User: The target is a lipocalin-like domain-containing protein from Pseudomonas: MVHQADLPGNWRKQEQTTGAEQYAATLRFEKNGLYVGTAEPAGAFTWWDQGTWEIRGPTTLALSTANDEVVSYRFELVGDELRITDADGRSVRYRRGD

The starting binder is an antibody Fv: VH: EVQLVESGGGLMRPGGSLKLSCAASGFTFSRYFMSWVRQTPEKRLEWVAYITMIEDITYYADTEKGRFTISRDNAKNTLYLQLSSLKIEDTAMYYCVRPARGHGPFKYWGQGTSVTVSS VL: DIKMTQSPSSMYASLGERVTFTCKASQDVRNIVSWFQQRPGKSPKTLIYRSSKLADGVPSRFSGSGSGQDYSLTISSLEYEDMGVYFCLQGYLMPFTFGGGTKLELK

Backbone model:
């Protein structure tokens, strides 16, 4: 069971499926419901630049995205591994960092 | 709905300073990146500066070289652009812009405030 | 800096004609291209984002396409209100850069 308290922290992208290149290289989820993402190189576009986050179900993570919309993603959080999958089946896997 | 109203433009001599303001309404200002774009007398559009919503991280077009400062006051729903060491080529209509944050980075545009720099 | 090249700088067309604007990037911009319309005396207005997505409230006669370095905006049937200058913009890498614009005039 995933709780909102398990997501906060820093996450670094480890791998991604084809088409997921523009999801953030790093994510920081803050306990206050805000997140910050970065891209590589610095200043490059990412869908997850900064916004709000909310867990809306056991496998559902809602993020406000760079298109002025709140989008629901499927997510799995097991230990220090986070996988986020969009509606088209594109996914990225993150590992918890410092 | 979404409204962006710029002010503070005027006629300046080279080397002068000017602070532009943009009053925002119709949306939760603190939850959006904001930007300034200018249009020269030749009608060319140039991105000037960009500020994020968290930690107020700023980005500038290379031509400013530290002469311009973007800032925001979320309590007042106001975006600022401080112009310093003005040059004749800074003459332009300055637009406050709310980016679409996704790829149409300049979704909402104000009406502009005019800055003229001449000797 | 990524250069966005629009040509021609102006064009003439008749009501009802299909009109196509082009924009070439100096490198791959990953479809992060927007198109804007500026009518005389008005602020720019967003028409298309992400190369092909129609912005809210924009008539369906406008469409966009392209990938990599080559992008286009099409008006399927020109209307009187479509006169103005059309700009492209890459939003892939800072500094964000606009094309020089193409002025559309009634023949």
């Amino acid at each position: 069971m995933v709780h909102q308290a398990d997501l906060p922290g820093n996450w670094r992208k480890q791998e991604q499926t084809t088409g997921a290149e523009q999801y953030a290289a790093t994510l920081r989820f803050e306990k206050n419901g805000l997140y910050v993402g970065t891209a590589e190189p610095a200043g490059a576009f990412t869908w997850w630049d900064q916004g709000t986050w909310e867990i809306r179900g056991p496998t559902t993570l809602a993020l406000s995205t760079a298109n002025d919309e709140v989008v629901s993603y499927r997510f799995e959080l097991v230990g220090d591994e986070l996988r986020i999958t969009d509606a088209d089946g594109r996914s990225v896997r993150y590992r918890r960092g410092d | 709905e979404v409204q962006l109203v710029e002010s503070g433009g005027g006629l300046m001599r080279p080397g002068g300073s000017l602070k532009l303001s943009c009053a925002a309404s119709g949306f939760t200002f603190s939850r959006y990146f904001m930007s300034w774009v200018r249009q020269t007398p030749e009608k060319r559009l140039e991105w000037v500066a960009y500020i994020t919503m968290i930690e107020d991280i700023t980005y500038y077009a290379d031509t400013e070289k530290g002469r311009f400062t973007i800032s925001r006051d979320n309590a007042k729903n106001t975006l600022y652009l401080q112009l310093s060491s003005l040059k004749i080529e800074d003459t332009a209509m300055y637009y406050c812009v709310r980016p679409a944050r996704g790829h149409g980075p300049f979704k909402y545009w104000g009406q502009g405030t005019s800055v003229t720099v001449s000797s | 800096d990524i250069k966005m090249t629009q040509s021609p700088s102006s064009m003439y067309a008749s009501l009802g004609e299909r009109v196509t604007f082009t924009c070439k990037a100096s490198q791959d911009v990953r479809n992060i291209v927007s198109w804007f319309q500026q009518r005389p005396g008005k602020s720019p207005k967003t028409l298309i984002y992400r190369s092909s997505k129609l912005a809210d409230g924009v008539p369906s006669r406008f469409s966009g396409s392209g990938s990599g370095q080559d992008y286009s905006l099409t008006i399927s049937s020109l209307e009187y209100e479509d006169m103005g200058v059309y700009f492209c913009l890459q939003g892939y890498l800072m500094p964000f850069t606009f094309g020089g614009g193409t002025k559309l005039e009634l023949k």

Where do they meet?

Reply: On a patch of target strands and loops. VH F33, T52, M53 and I54 surround target Q50, while VH H103 and VL I32 and R50 cover the aromatic pair F45 and W47. Salt bridges join VH E55, R101 and K107 to target R28, D49 and D68, respectively.

Binder residues carry VH or VL, and numbering is sequential along each chain. All structures, and every judgment of whether binding rises, falls or holds, are computed rather than measured.

User: Is VH I54F with VL I32L and Y92N expected to increase affinity?

Reply: No; a large decrease is expected. VH I54 lies against target L34, V36 and Q50, VL I32 touches F45, and VL Y92 bonds to F45 backbone to backbone. The candidate cannot be placed reliably, so its contacts are unknown. The starting Fv remains the working design.

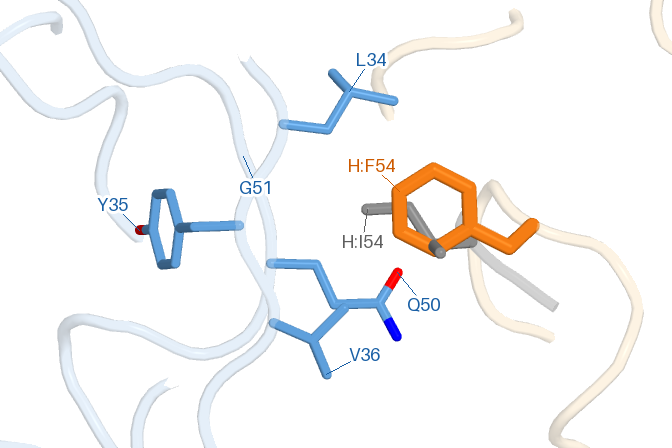
VH I54F overlaid on the earlier pose, with the old side chain gray, the new one orange and target residues, including L34, V36 and Q50, blue. The close-ups each come from a single predicted structure, whose polar contacts are dashed; the discussion ignores those that don't recur across predictions.

User: Assume VH T52I, I57V and P99I are introduced with VL Y92H. Is binding predicted to drop?

Reply: Yes, it's predicted to drop sharply. VH T52 rests against target Q50, VH I57 grazes it, VH P99 has no steady contact, and VL Y92 bonds to the F45 backbone. No dependable complex emerges, and the four effects can't be separated.

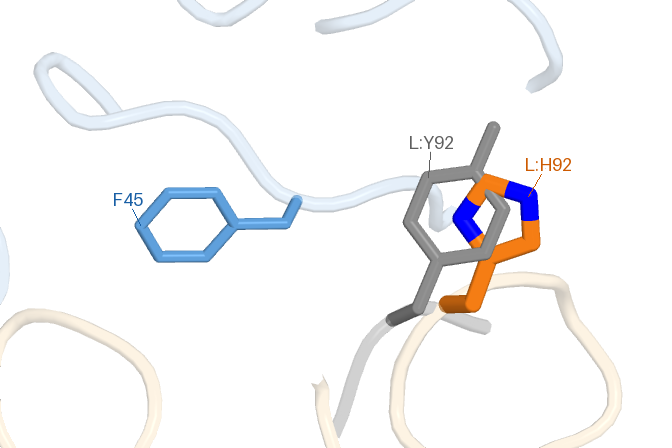
VL Y92H beside target F45.

User: In which direction does VH T52Q alone push binding?

Reply: Steeply downward, in the prediction. The compact threonine sits against target Q50, and with glutamine the binding mode becomes uncertain. There may be little room here, which would also fit the candidate carrying isoleucine.

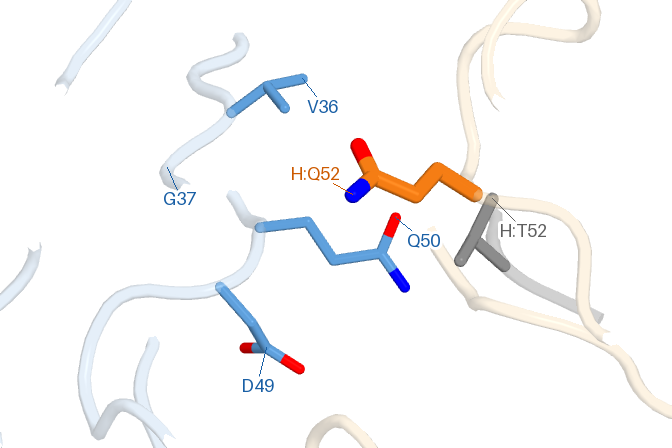
VH T52Q with target V36, D49 and Q50.

User: Does the candidate with VH F33D, E55D, A100T and H103Q outperform the working design?

Reply: No; it's predicted to underperform badly. VH F33 covers target D49 and Q50, VH E55 pairs with R28, VH A100 brushes N67 and D68, and VH H103 meets F45 and W47. The new contacts are unresolved, though an aspartate near target D49 could be repelled.

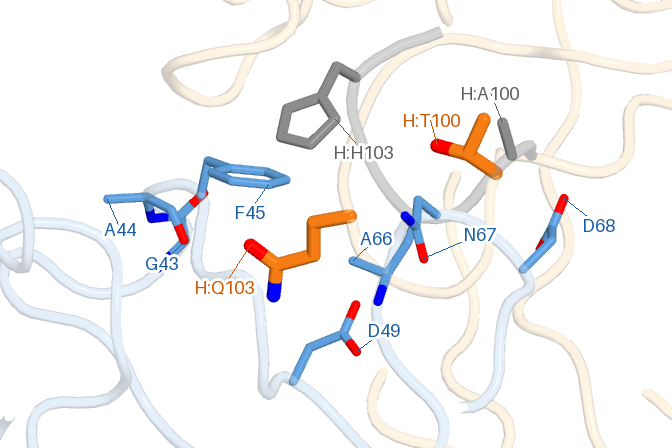
VH H103Q and A100T overlaid on the earlier pose, near target F45, N67 and D68.

User: Tell me if VH I54H compromises binding.

Reply: Yes, predicted binding is severely compromised. Isoleucine fits against target L34 and V36 while its backbone bonds to Q50. Histidine yields no trustworthy placement; its polar ring probably suits that aliphatic patch poorly.

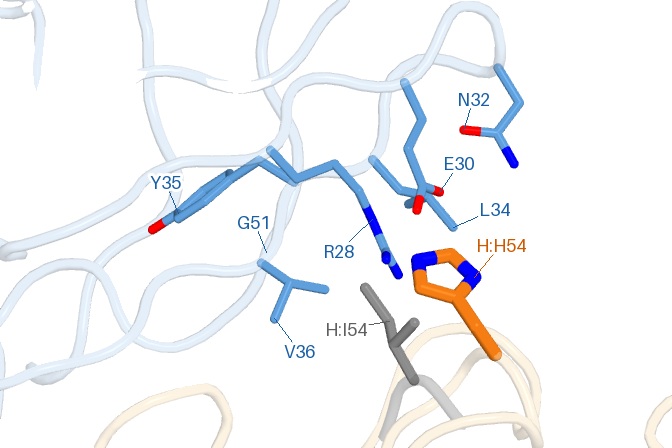
VH I54H with target E30, L34 and V36.

User: With VH Y32F, I57L and A100S plus VL R30F, is the Fv a weaker or stronger partner?

Reply: Much weaker, the prediction suggests. The original residues only skim the target, at D68, Q50, N67 and Q22, yet the candidate has no settled position. Such light contacts don't explain the loss.

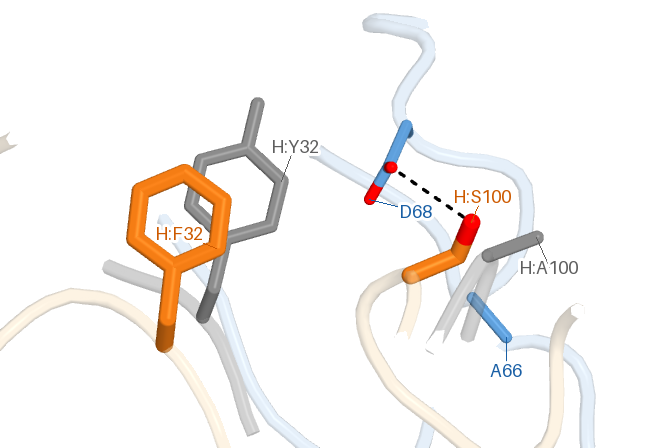
VH A100S and Y32F near target A66 and D68.

User: Are VH F33Y, I54L and G102K with VL Y92R expected to raise affinity?

Reply: No; a steep decrease is expected. VH F33 and I54 flank target Q50, VL Y92 bonds to F45, and VH G102 makes no lasting contact. No reliable structure shows what replaces this. Altered shapes around Q50 could matter, as could losing glycine's flexibility.

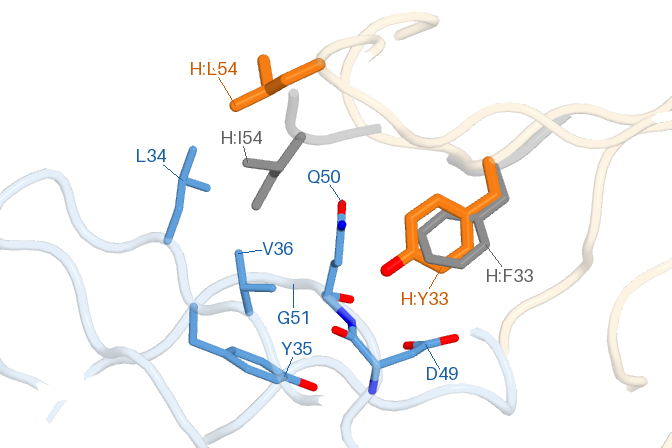
VH I54L and F33Y overlaid on the earlier pose, with target L34, V36, D49 and Q50.

User: Suppose VH T52P comes with VL R50K and L93S. Is binding predicted to drop?

Reply: Yes, it's predicted to fall a long way. The original residues lean on target Q50, W47 and A44, respectively, and the new arrangement is uncertain. Proline may distort the loop, lysine lacks arginine's flat surface for covering tryptophan, and serine offers less nonpolar area.

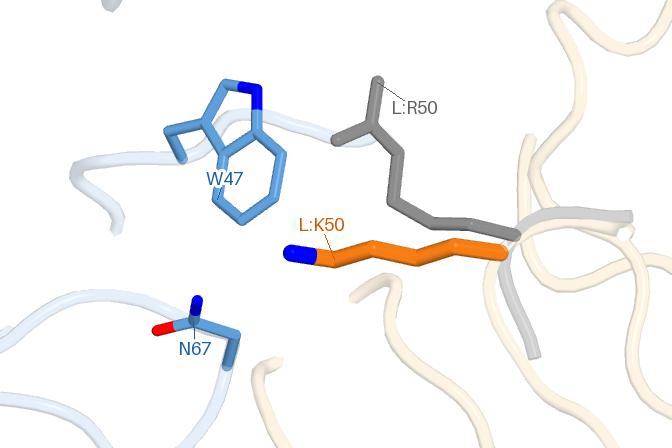
VL R50K overlaid on the earlier pose, beside target W47 and N67.

User: Which way do VH F33L, I54V and H103L with VL L93G push binding?

Reply: Far downward, as modelled. The replaced residues touch both the target strands around Q50 and the loop bearing A44, F45 and W47. The candidate finds no convincing fit, possibly because it gives up rings and bulk on both fronts.

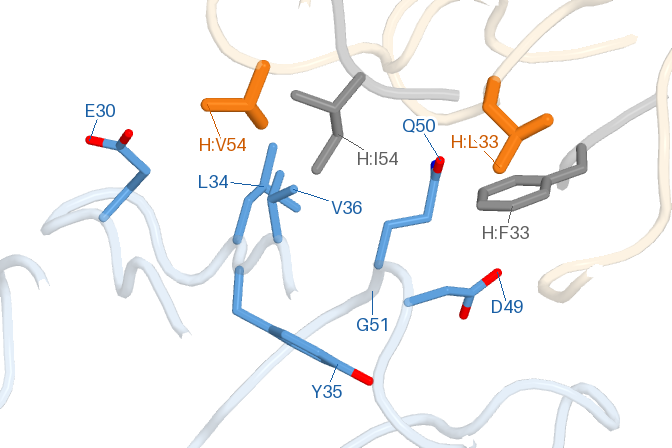
VH I54V and F33L with target L34, V36, D49 and Q50.

User: Is it fair to say that VH M53L outperforms the working design?

Reply: No; its computed binding is far poorer. Methionine lies along target Q50 and G51, with a backbone hydrogen bond to Q50. Leucine leaves the complex ill-defined, suggesting that hydrophobicity alone isn't enough here.

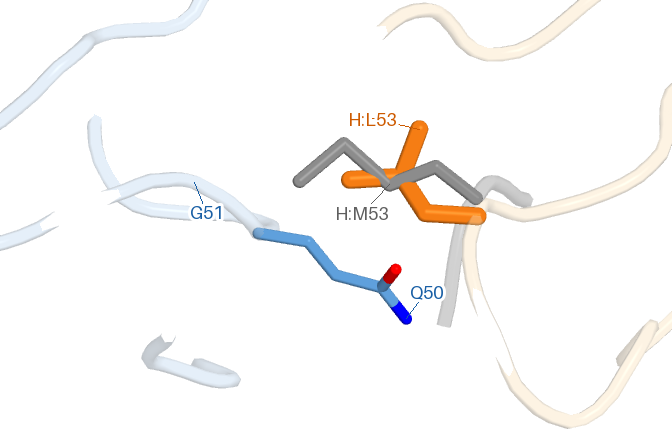
VH M53L overlaid on the earlier pose, next to target Q50 and G51.

User: Tell me if VH F33D, I54F and G102S with VL Y92R compromise binding.

Reply: Yes, heavily, by prediction. VH F33 and I54 enclose target Q50 and VL Y92 bonds to F45, while VH G102 has no stable partner. The new contacts can't be read, but an acid near target D49 and a bulky ring near L34 are plausible liabilities.

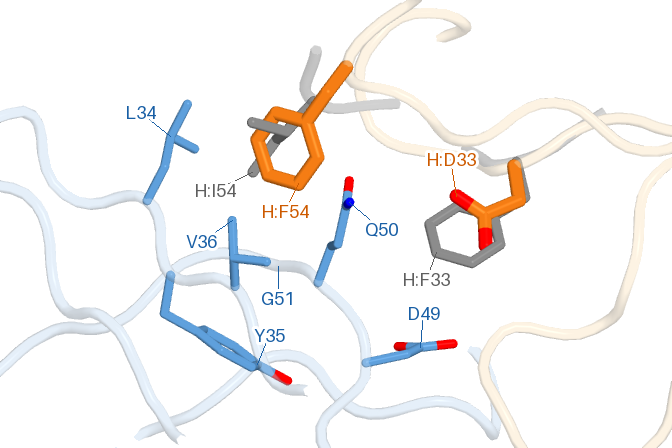
VH I54F and F33D overlaid on the earlier pose, with target L34, V36, D49 and Q50.

User: Do VH R98E, P99K and R101K with VL I32R make a weaker or stronger partner?

Reply: A far weaker one is predicted. VH R101 pairs with target D49, VH R98 just reaches D68, and VL I32 touches F45; VH P99 has no regular contact. The candidate's placement is unreliable, though reversing a charge near target D68 may contribute.

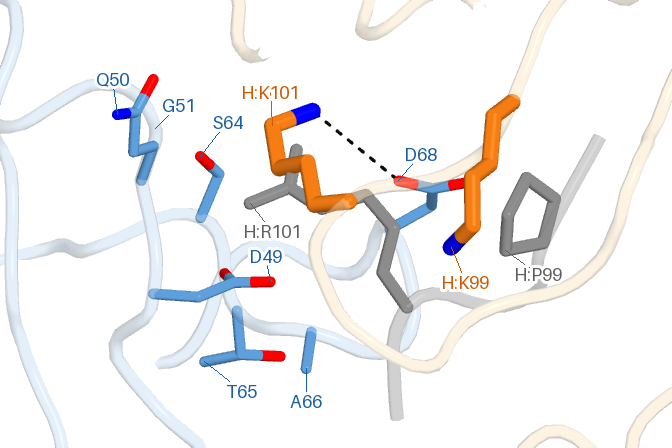
VH R101K and P99K near target D49, A66 and D68.

User: Is VL Y92K expected to increase affinity?

Reply: No; essentially no change is expected. Lysine keeps tyrosine's backbone-to-backbone hydrogen bond with target F45, which presumably explains why the ring is dispensable. The swap isn't adopted.

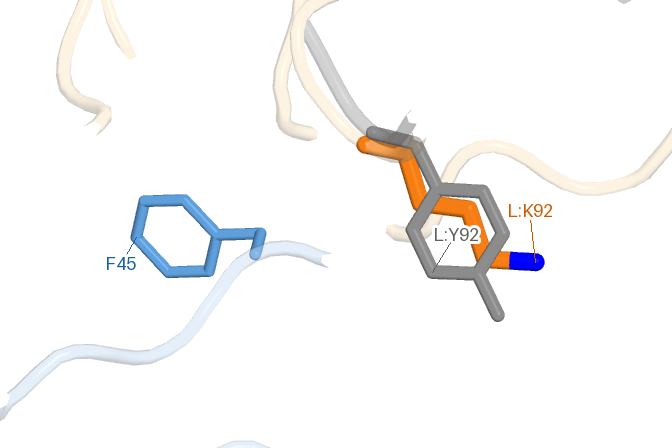
VL Y92K beside target F45.

User: Assume VH A100L is introduced. Is binding predicted to drop?

Reply: No, it's predicted to stay about level. Alanine grazes target N67 and D68, whereas leucine settles against them. Nonpolar contact with polar residues may simply earn little. The working design is still the starting Fv.

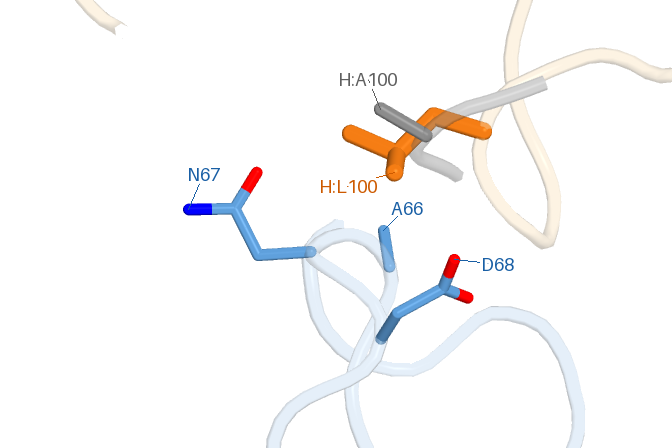
VH A100L with target A66, N67 and D68.

User: In which direction do VH P99I and A100H with VL M94F push binding?

Reply: Sharply downward, as computed. VH A100 lightly touches target N67 and D68, VL M94 brushes G43, and VH P99 has no consistent contact. With no credible structure for the candidate, those contacts leave the loss unexplained.

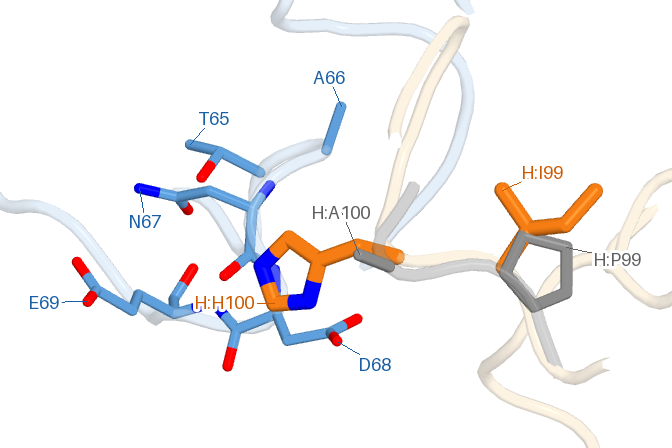
VH A100H and P99I overlaid on the earlier pose, near target A66, N67 and D68.

User: Does the VH M53F candidate outperform the working design?

Reply: Yes; it's predicted to bind better, and becomes the working design. Phenylalanine keeps the backbone bond and packing with target Q50 but loses the G51 contact, so these contacts don't explain the gain. Perhaps a flat ring or flexible methionine fits where leucine's forked tip cannot.

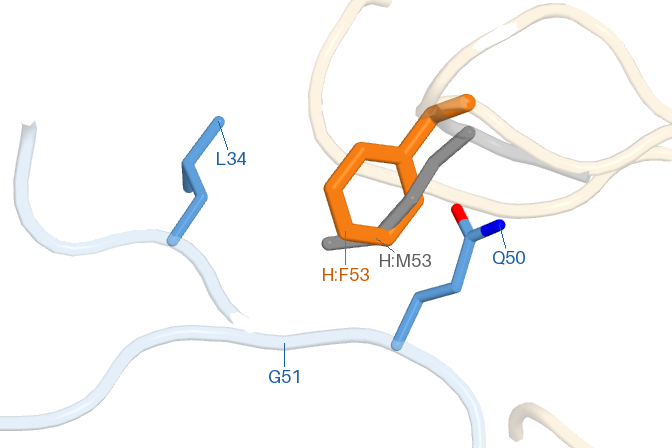
VH M53F with target L34, Q50 and G51.

User: Tell me if adding VH A100N and R101T with VL M94L compromises binding.

Reply: It doesn't; predicted binding strengthens, and all three swaps are kept. In the working design with VH F53, some contacts have already shifted: VH R101 engages target S64 and D68, VH A100 rests on N67, and VL M94 touches G43 and bonds to its backbone.

After the swaps, VH N100 and T101 both lie against target A66, and VL L94 touches G43 without that bond. VH H103 gains a hydrogen bond to the G43 backbone, while VL Y49 loses contact with N67. The loop may seat well enough to offset losing arginine's salt bridge, but no swap can be credited alone.

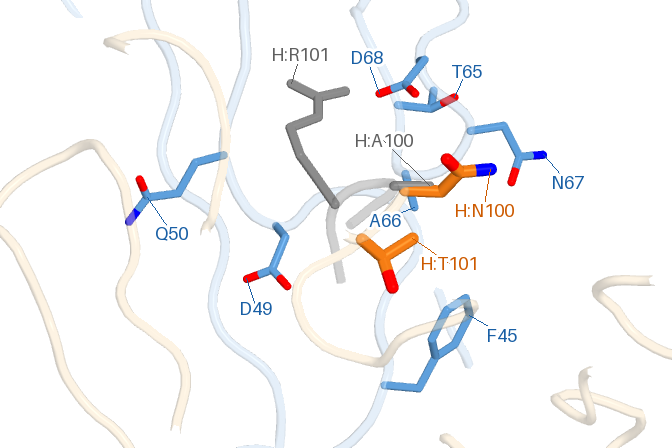
VH R101T and A100N with target D49, A66, N67 and D68.

User: With VH D56N and P99D plus VL R30Y and Y92K added, is it a weaker or stronger partner?

Reply: Stronger, the prediction suggests, and all four are carried forward. VL K92 keeps the backbone bond to target F45 and adds a hydrogen bond to Q22. VL Y30 only skims Q22, as arginine does, and neither VH position has steady contact before or after.

Elsewhere, VL Y49 and K53 come against target N67, and VL R50 bonds to the A66 backbone, hinting at a small repositioning. Since VL Y92K alone is neutral in the starting Fv, the gain can't be assigned to it.

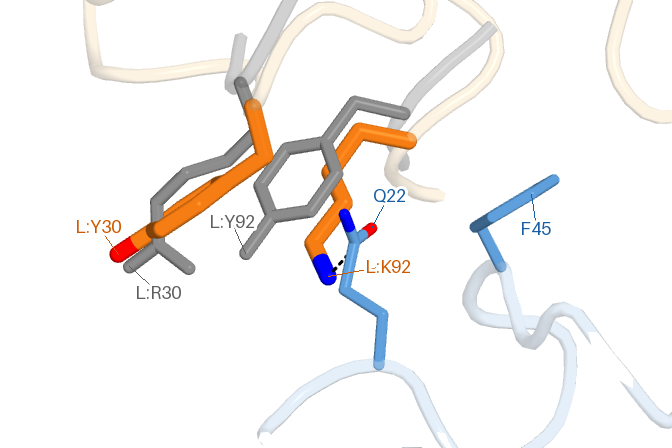
VL Y92K and R30Y near target Q22 and F45.

User: Which design comes out best overall?

Reply: The one carrying VH M53F, D56N, P99D, A100N and R101T with VL R30Y, Y92K and M94L. It is predicted to bind far better than the start, with a confidently modelled interface: VH: EVQLVESGGGLMRPGGSLKLSCAASGFTFSRYFMSWVRQTPEKRLEWVAYITFIENITYYADTEKGRFTISRDNAKNTLYLQLSSLKIEDTAMYYCVRDNTGHGPFKYWGQGTSVTVSS VL: DIKMTQSPSSMYASLGERVTFTCKASQDVYNIVSWFQQRPGKSPKTLIYRSSKLADGVPSRFSGSGSGQDYSLTISSLEYEDMGVYFCLQGKLLPFTFGGGTKLELK

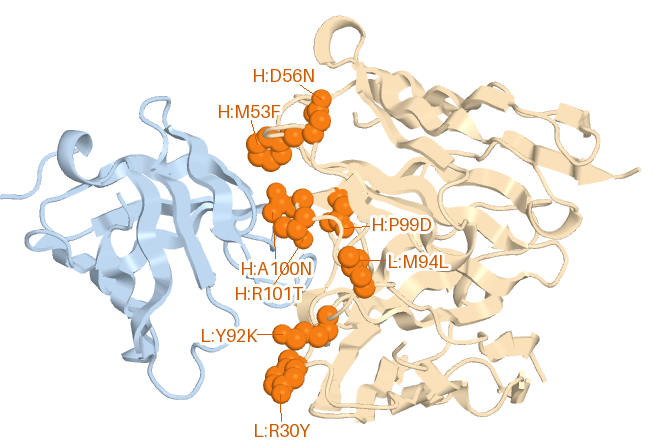
The final complex, with the target pale blue, the binder pale orange and side chains that differ from the start as orange spheres.

User: What does this target want from a binder?

Reply: The predictions favor a close fit around target Q50: aromatic rings at VH 33 and 53, a small hydrogen-bonding threonine at VH 52, and isoleucine at VH 54 against L34 and V36. Complementary charges flank this core, with VH E55 meeting target R28 and VH R98 and K107 meeting D68.

Along the target loop from P41 to W47, the favored design uses VH H103, VL R50 and nonpolar VL I32, L93 and L94. VL 92 bonds through its backbone and accepts tyrosine or lysine. Small polar side chains at VH 100 and 101 suit the stretch from target T65 to D68, though their benefit appears only in combination.

The clearest things to avoid are glutamine at VH 52, leucine at VH 53 and histidine at VH 54, each predicted to be very damaging alone. Acids facing target D49 or D68 also look unfavorable, although that inference rests on grouped swaps.